# Editing a nanobody against RecX

The target is regulatory protein RecX from Phycisphaerae bacterium: MIAKIQLGEVKQECFDAAIRLLESRLHSRAELQRKLGRKEFGGVVIGAVLDDLTRLNYIDDARFAATKALTAAQRKQHGPRRAMLELAKAGVTGETARRAVENVYEVTDSLFIARQLAQKRAERLRKLDPIVARRRLAGMLLRRGFEYETIRPVIDEVLGDVQDGTSSD

The starting nanobody, numbered sequentially like the target: QVQLQESGGGLVQPGGSLRLSCAASGSISSIAAMGWYRQAPGKQREPVAISYDGGSTSYAEPVKGRFTISRDNAQNKVYLQMNSLKPEDTAVYYCWLLSLTGATLSWGQGTQVTVSS

Backbone model:
């Protein structure tokens, strides 16, 4: 019952709720705002808590973006477009997201990641019709967020070029 | 600001070994990863090895089985043990550090490795 709760008590409850969420994983400011809103804390209280958490370095959208982009590259083997999309879903956009993705993918090279993914599938895909194999591999790499400029050379390297005498439709 | 200093480069015969060191100093608060790139004359920079926070590592194919990356977190250092060196390994080797703070990427000045008879 919050009928006798002063603003300080409600703020402490909101802070404690935010800490419980952060114990499980990093959150962006926007993710916490949304989750605390679902717990029916008021917007003024949420704002004050998020400002405190930022001041105390419990949340930092640049750190969140770098961590999420690095996980995308290292563990999920996603390309930079998918990493940007996932950051946007978490409410991190603009220069913060762009800088993090650029710096992470500078040292984790999209071509290298896409090549590893393609090589893992090469033996199975080579058993298919060459046109089907190329289309299937391209679709997989596209869904993982790689650009055509990365996808095309990787497919050619792993499956071979089929452009000789082939009509394009 | 993070500053990186490489050492341990030099001239070595084919088949030999070198150990590169990279010491990080300055305002180091959160390291997401450290690693090595190299650039041979007339070529683009290429990845060599990555050590992620949490201990996992990744290696470029030409160096797998021959190079080992390791870290000394107490001294904020990363090492690259290079065994069975080949003339193709001749390059300037650069240390880098990705910090979670500000999502910043820092580079060292480079150290020359030459593999020649």
């Amino acid at each position: 019952m919050i009928a006798k709760i002063q603003l300080g008590e409600v703020k402490q409850e909101c802070f404690d709720a935010a800490i419980r969420l952060l114990e499980s994983r990093l959150h962006s400011r926007a993710e916490l705002q949304r989750k605390l809103g679902r717990k029916e804390f008021g917007g003024v209280v949420i704002g004050a808590v998020l400002d405190d958490l930022t001041r105390l370095n419990y949340i930092d959208d640049a750190r969140f973006a770098a961590t999420k982009a690095l996980t995308a590259a290292q563990r999920k083997q996603h390309g930079p477009r998918r990493a940007m999309l996932e950051l946007a879903k978490a409410g991190v956009t603009g220069e913060t997201a762009r800088r993090a993705v650029e710096n992470v993918y500078e040292v984790t090279d999209s071509l290298f990641i896409a090549r590893q993914l393609a090589q893992k599938r090469a033996e199975r895909l080579r058993k298919l019709d060459p046109i089907v194999a190329r289309r299937r591999l391209a679709g997989m790499l596209l869904r993982r967020g790689f650009e055509y400029e990365t996808i095309r050379p990787v497919i050619d390297e792993v499956l071979g070029d089929v452009q000789d005498g082939t009509s394009s439709d | 600001q993070v500053q990186l200093q490489e050492s341990g480069g030099g001239l070595v015969q084919p088949g030999g070994s070198l150990r590169l060191s990279c010491a990080a100093s300055g305002s180091i608060s959160s390291i997401a990863a450290m690693g090595w790139y190299r650039q041979a004359p007339g070529k683009q920079r290429e990845p060599v090895a990555i050590s992620y926070d949490g201990g996992s590592t990744s290696y470029a194919e030409p160096v797998k089985g021959r190079f080992t990356i390791s870290r000394d977190n107490a001294q904020n250092k990363v090492y690259l043990q290079m065994n069975s060196l080949k003339p193709e390994d001749t390059a300037v080797y650069y240390c880098w550090l990705l910090s979670l703070t500000g999502a910043t990427l820092s580079w060292g000045q480079g150290t020359q490795v030459t593999v020649s008879s």

All structures and binding outcomes here are computed predictions, not measurements.

## 1. What happens with isoleucine in place of the nanobody's Leu100 and leucine in place of Gly102?

Result: Predicted affinity falls sharply, and the starting design remains the incumbent. In CDR3, Leu100 rests against the target's helical Arg63, Ala66 and Thr67, while Gly102 grazes Ala62. The candidate has no reliable pose, so neither edit can be singled out.

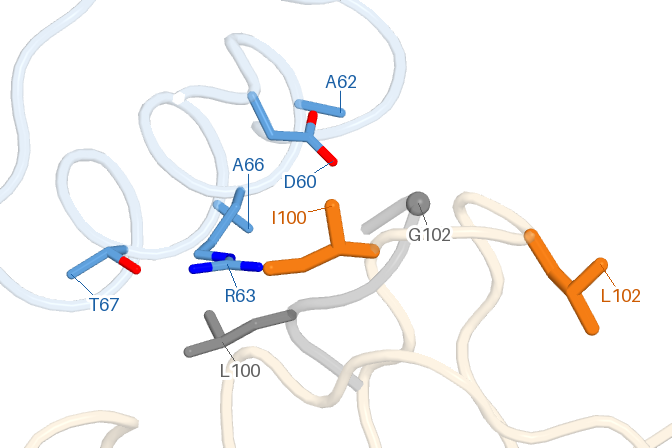
Isoleucine 100 and leucine 102 near the target's Asp60, Ala62, Arg63, Ala66 and Thr67, with old side chains gray, new ones orange and target residues blue. These views use one predicted model apiece and draw its polar contacts as dashes; a bond that most other predictions lack is treated as absent in the text.

## 2. What about glycine in place of Ser58, aspartate in place of Tyr59 and glutamine in place of Leu105?

Result: This candidate scores far below the incumbent. The two CDR2 residues only brush the target's Phe112, but CDR3's Leu105 lies against its Asn103, Glu106 and Val107. A polar replacement may suit that patch poorly, though no dependable pose emerges.

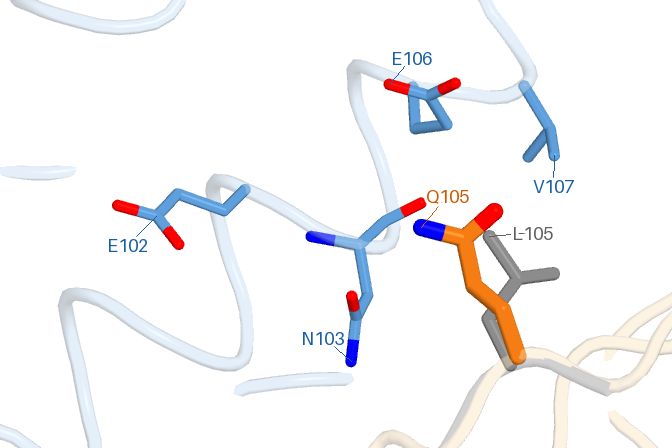
Glutamine 105, laid onto the earlier pose, near the target's Glu102, Asn103, Glu106 and Val107.

## 3. How does leucine in place of Gly102 fare with asparagine in place of Leu105?

Result: The pair is predicted to diminish binding greatly, again without a trustworthy pose. Bulk beside the target's Ala62 or lost hydrophobic contact with its Val107 could be responsible.

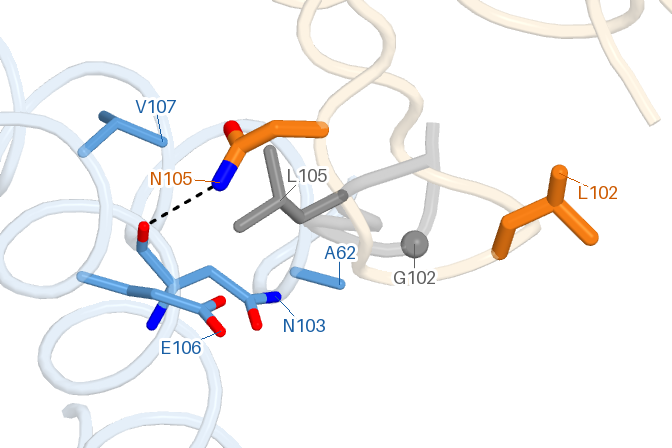
Leucine 102 and asparagine 105 with the target's Ala62, Asn103, Glu106 and Val107.

## 4. What follows from valine in place of Tyr52, arginine in place of Leu98 and tryptophan in place of Gly102?

Result: The candidate is expected to be a much weaker binder. CDR2's Tyr52 normally covers the target's Leu70 and Gln74, and CDR3's Leu98 meets Leu70, Asn103 and Val104. Introducing charge on this largely nonpolar surface may be costly, but the new pose is too uncertain to tell.

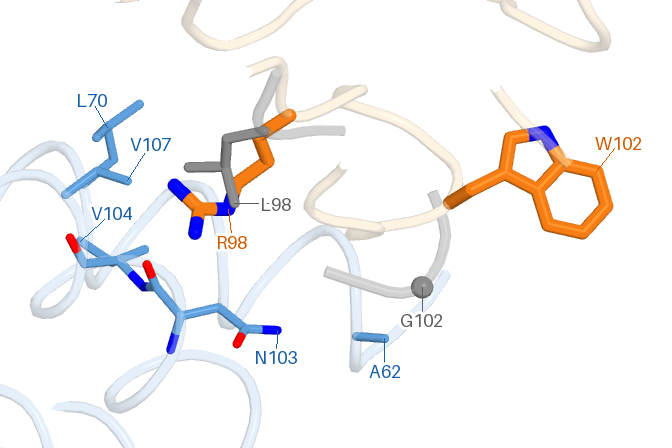
Arginine 98 and tryptophan 102, laid onto the earlier pose, with the target's Ala62, Leu70, Asn103, Val104 and Val107.

## 5. What does aspartate in place of Ile31 do?

Result: Predicted affinity rises, making this the incumbent. Ile31, in CDR1, has no steady contact, whereas aspartate forms a salt bridge with the target's Arg63. That charge pairing probably explains the gain. The nanobody's Trp107 also picks up the target's Glu106, while Leu100 loses Thr67.

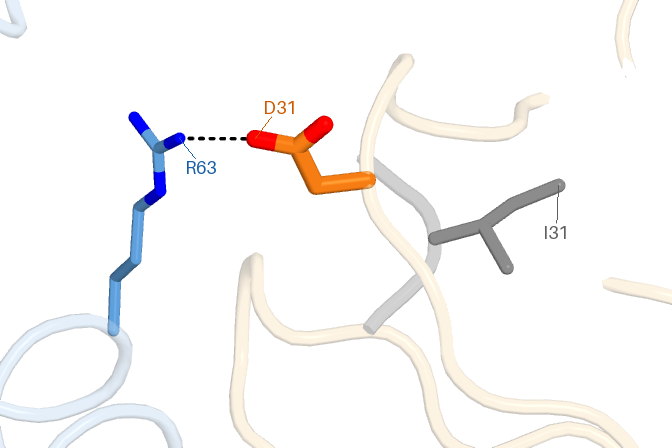
Aspartate 31 with the target's Arg63.

## 6. What about threonine in place of Ser58?

Result: The candidate scores about level with the incumbent, and the edit is not kept. Neither small hydroxyl side chain steadily touches the target. The nanobody's Leu98 loses contact with the target's Asn103 at no evident cost.

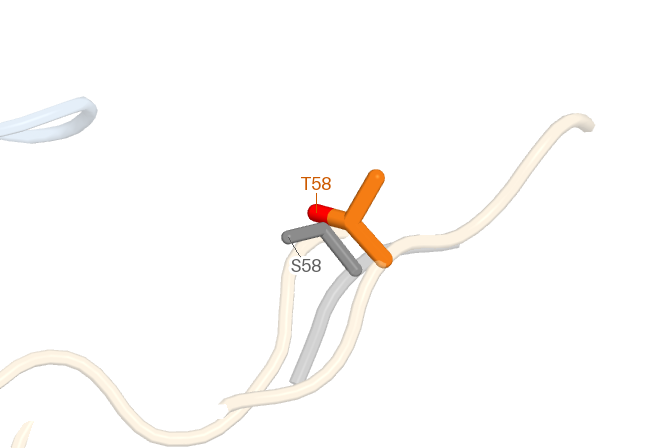
Threonine 58, with no target residue near enough to draw.

## 7. What happens with proline in place of Asp53, threonine in place of Ser58 and serine in place of Thr101?

Result: Together they are predicted to boost binding, and all three enter the incumbent. In CDR2, Pro53 settles against the target's Leu70, which aspartate only grazed, and Thr58 brushes Phe112. In CDR3, Ser101 keeps a light touch on the target's Arg63 but leaves Asp60, and Leu100 regains Thr67. A nonpolar ring beside leucine is a plausible contributor, though proline is not tested alone.

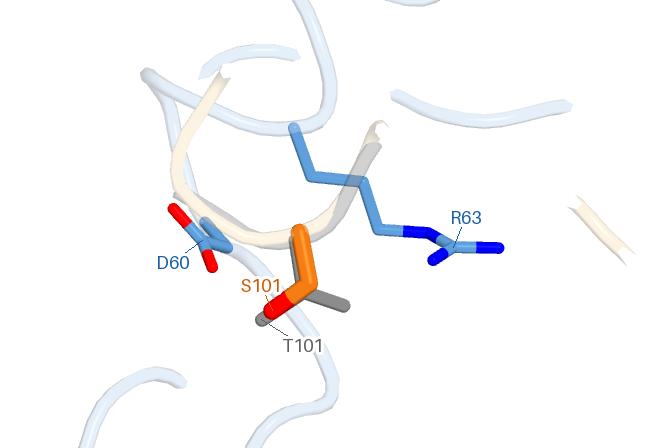
Serine 101 with the target's Asp60 and Arg63.

## 8. How does phenylalanine in place of Tyr59 fare with arginine in place of Leu100?

Result: Predicted affinity drops steeply. Phe59 loses tyrosine's faint contacts with the target's Phe112 and Gln116. Arg100 keeps leucine's contacts with the target's Ala66 and Thr67, adds Arg63, and hydrogen-bonds to Thr67 and, backbone to backbone, to Arg63. These gains do not explain the loss, although repulsion between the arginines might.

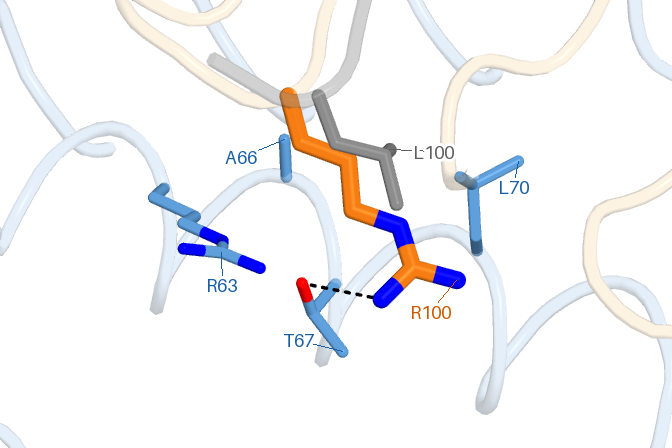
Arginine 100 with the target's Arg63, Ala66, Thr67 and Leu70.

## 9. What follows from isoleucine in place of Asp31 and phenylalanine in place of Pro53?

Result: This candidate is expected to bind far more weakly. The salt bridge to the target's Arg63 disappears, and Phe53 fails to keep proline's contact with Leu70. The nanobody's Ile50 also leaves the target's Thr108. Reversing the helpful aspartate edit probably accounts for part of the decline.

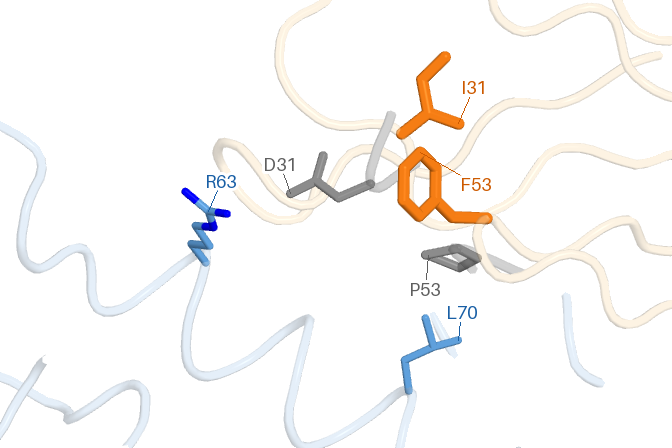
Isoleucine 31 and phenylalanine 53 with the target's Arg63 and Leu70.

## 10. What does tyrosine in place of Leu98 do?

Result: Predicted affinity is essentially unchanged, so leucine stays. The larger ring keeps the target's Asn103 and Val104 and reaches Ala66. Losses may offset this: the nanobody's Asp31 and Arg45 give up salt bridges to the target's Arg63 and Glu106, respectively, and its Ala103 leaves Ala100.

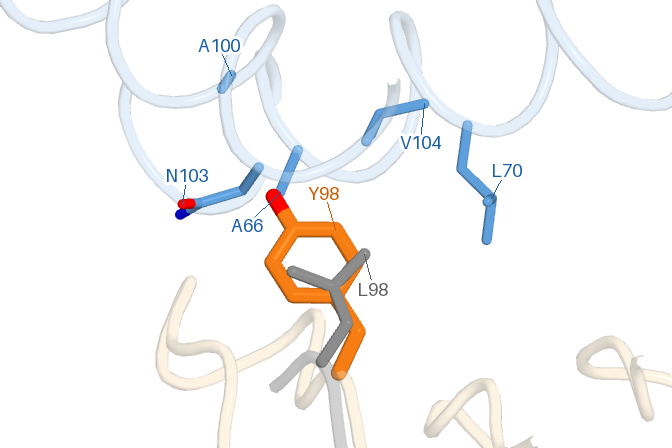
Tyrosine 98 with the target's Ala66, Leu70, Ala100, Asn103 and Val104.

## 11. What about proline in place of Tyr52 and alanine in place of Leu105?

Result: The candidate scores far below the incumbent. Pro52 keeps the target's Gln74 but loses Leu70, and Ala105 loses Asn103 and merely skims Glu106 and Val107. In the framework, Tyr37 lets go of the target's Glu106 and Val107, while Arg45 and Glu46 find new contacts. Shrinking two well-seated side chains probably loosens the fit.

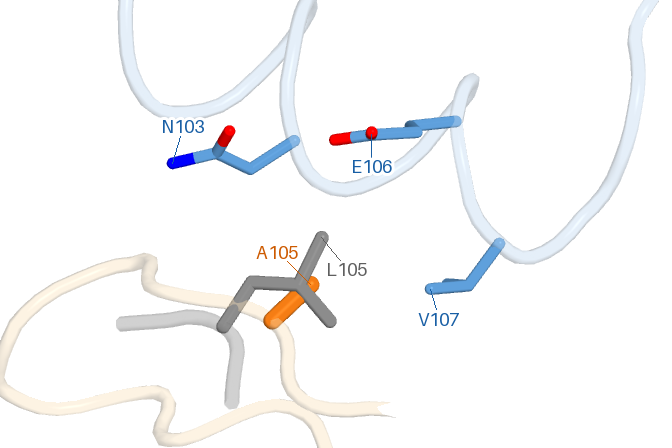
Alanine 105 with the target's Asn103, Glu106 and Val107.

## 12. What happens with proline in place of the nanobody's Ala103?

Result: Predicted binding holds steady, and alanine is retained. This CDR3 alanine touches the target's Ala100 and hydrogen-bonds through its backbone to Asn103. Proline instead lies against the target's Ala66, Arg99 and Asn103, with a backbone bond to Arg99, while the nanobody's Leu105 loses Asn103. The exchange appears even.

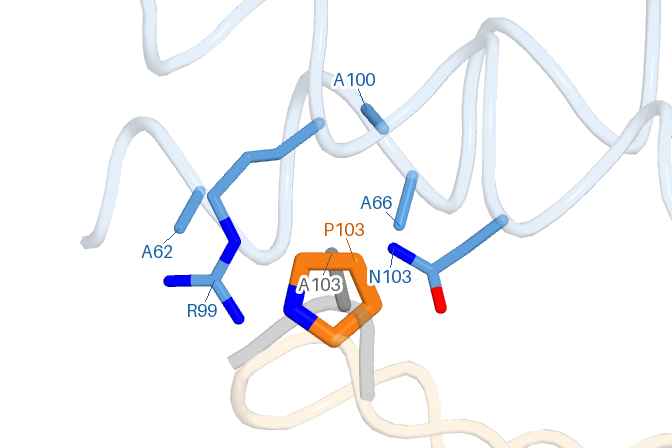
Proline 103 with the target's Ala62, Ala66, Arg99, Ala100 and Asn103.

## 13. How does tryptophan in place of Asp31 fare with valine in place of Leu100?

Result: These edits are predicted to diminish binding severely. Trp31 offers no steady contact to replace the salt bridge. The shorter Val100 touches the target's Arg63 and Ala66 and gains a backbone bond to Arg63, but misses Thr67. Either loss could matter.

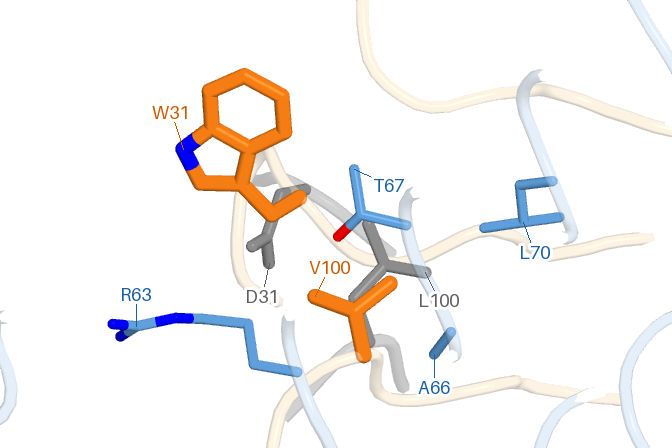
Tryptophan 31 and valine 100 with the target's Arg63, Ala66, Thr67 and Leu70.

## 14. What does valine in place of Leu98 do?

Result: Predicted affinity falls a long way. Leucine sits firmly against the target's Asn103 and Val104, whereas valine only grazes them and Val107. A new contact between the nanobody's Ala33 and the target's Leu70 does not compensate. Since tyrosine is tolerated, position 98 seems to need reach.

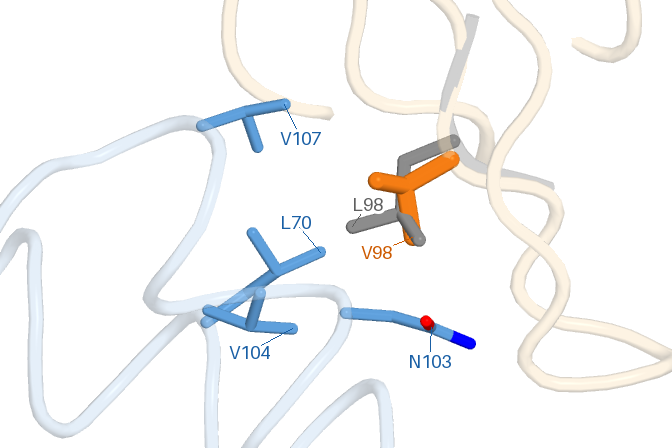
Valine 98 with the target's Leu70, Asn103, Val104 and Val107.

## 15. What follows from glutamine in place of Ser99 and methionine in place of Leu100?

Result: The candidate is expected to be a stronger binder and becomes the incumbent. Neither residue at CDR3 position 99 steadily touches the target. Met100 keeps the target's Ala66 and Thr67 and adds Arg63, although Leu98 loses Asn103. A flexible, uncharged chain may fit this helix well, but the two edits share the credit.

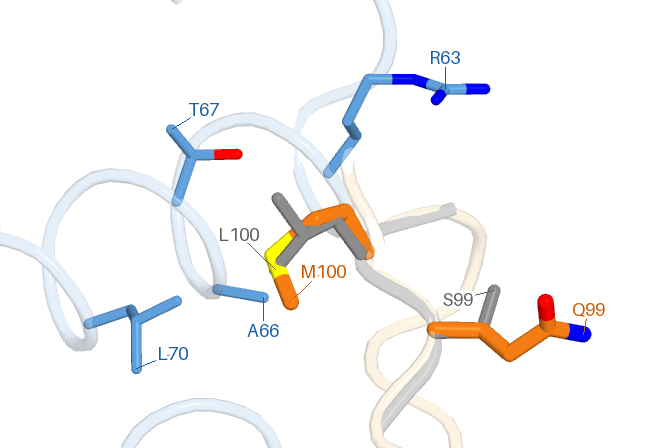
Glutamine 99 and methionine 100 with the target's Arg63, Ala66, Thr67 and Leu70.

## 16. What about valine in place of Asp31 and phenylalanine in place of Trp96?

Result: This pair scores far below the incumbent. CDR3's smaller ring still meets the target's Val107, but Val31 cannot form the salt bridge. The nanobody's Pro47, Ile50 and Pro53 lose the target's Phe112, Thr108 and Leu70, respectively, suggesting a wider loosening even though Leu98 regains Asn103.

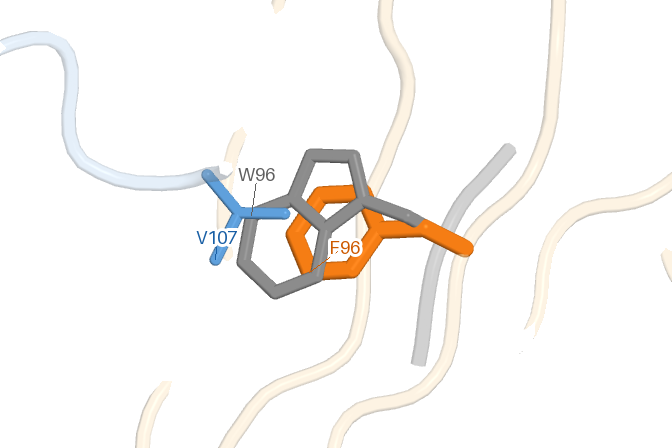
Phenylalanine 96 with the target's Val107.

## What does this target want from a binder?

Candidate 15 is the overall best, with a confidently modelled interface and predicted affinity far above the start. It carries Asp31, Pro53, Thr58, Gln99, Met100 and Ser101.

Its sequence: QVQLQESGGGLVQPGGSLRLSCAASGSISSDAAMGWYRQAPGKQREPVAISYPGGSTTYAEPVKGRFTISRDNAQNKVYLQMNSLKPEDTAVYYCWLLQMSGATLSWGQGTQVTVSS

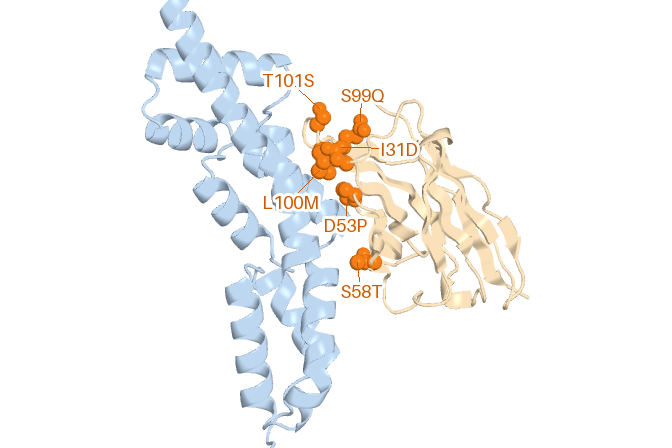
The final complex, with the target pale blue, the nanobody pale orange and side chains that differ from the start as orange spheres.

The predictions favor aspartate at nanobody position 31, facing the target's Arg63, and a long, uncharged side chain at 100 along Arg63, Ala66 and Thr67. They favor Tyr52 and Pro53 over the target's Leu70, and leucine or tyrosine at 98 against Val104.

The target's Glu106 and Val107 form another anchor, covered by the nanobody's Tyr37, Leu105 and Trp107, with Trp96 also on Val107. Hydrogen bonds complete the modelled fit: nanobody Ser56 to target Gln74, Tyr37 to the Glu106 backbone, and the backbones of Gly102 and Ala103 to Arg99 and Asn103.

The clearest edit to avoid is valine at 98. The predictions also disfavor hydrophobic residues at 31, smaller ones at 52, bulk at 102, small or polar residues at 105, and arginine, valine or isoleucine at 100, although these appear only alongside other edits.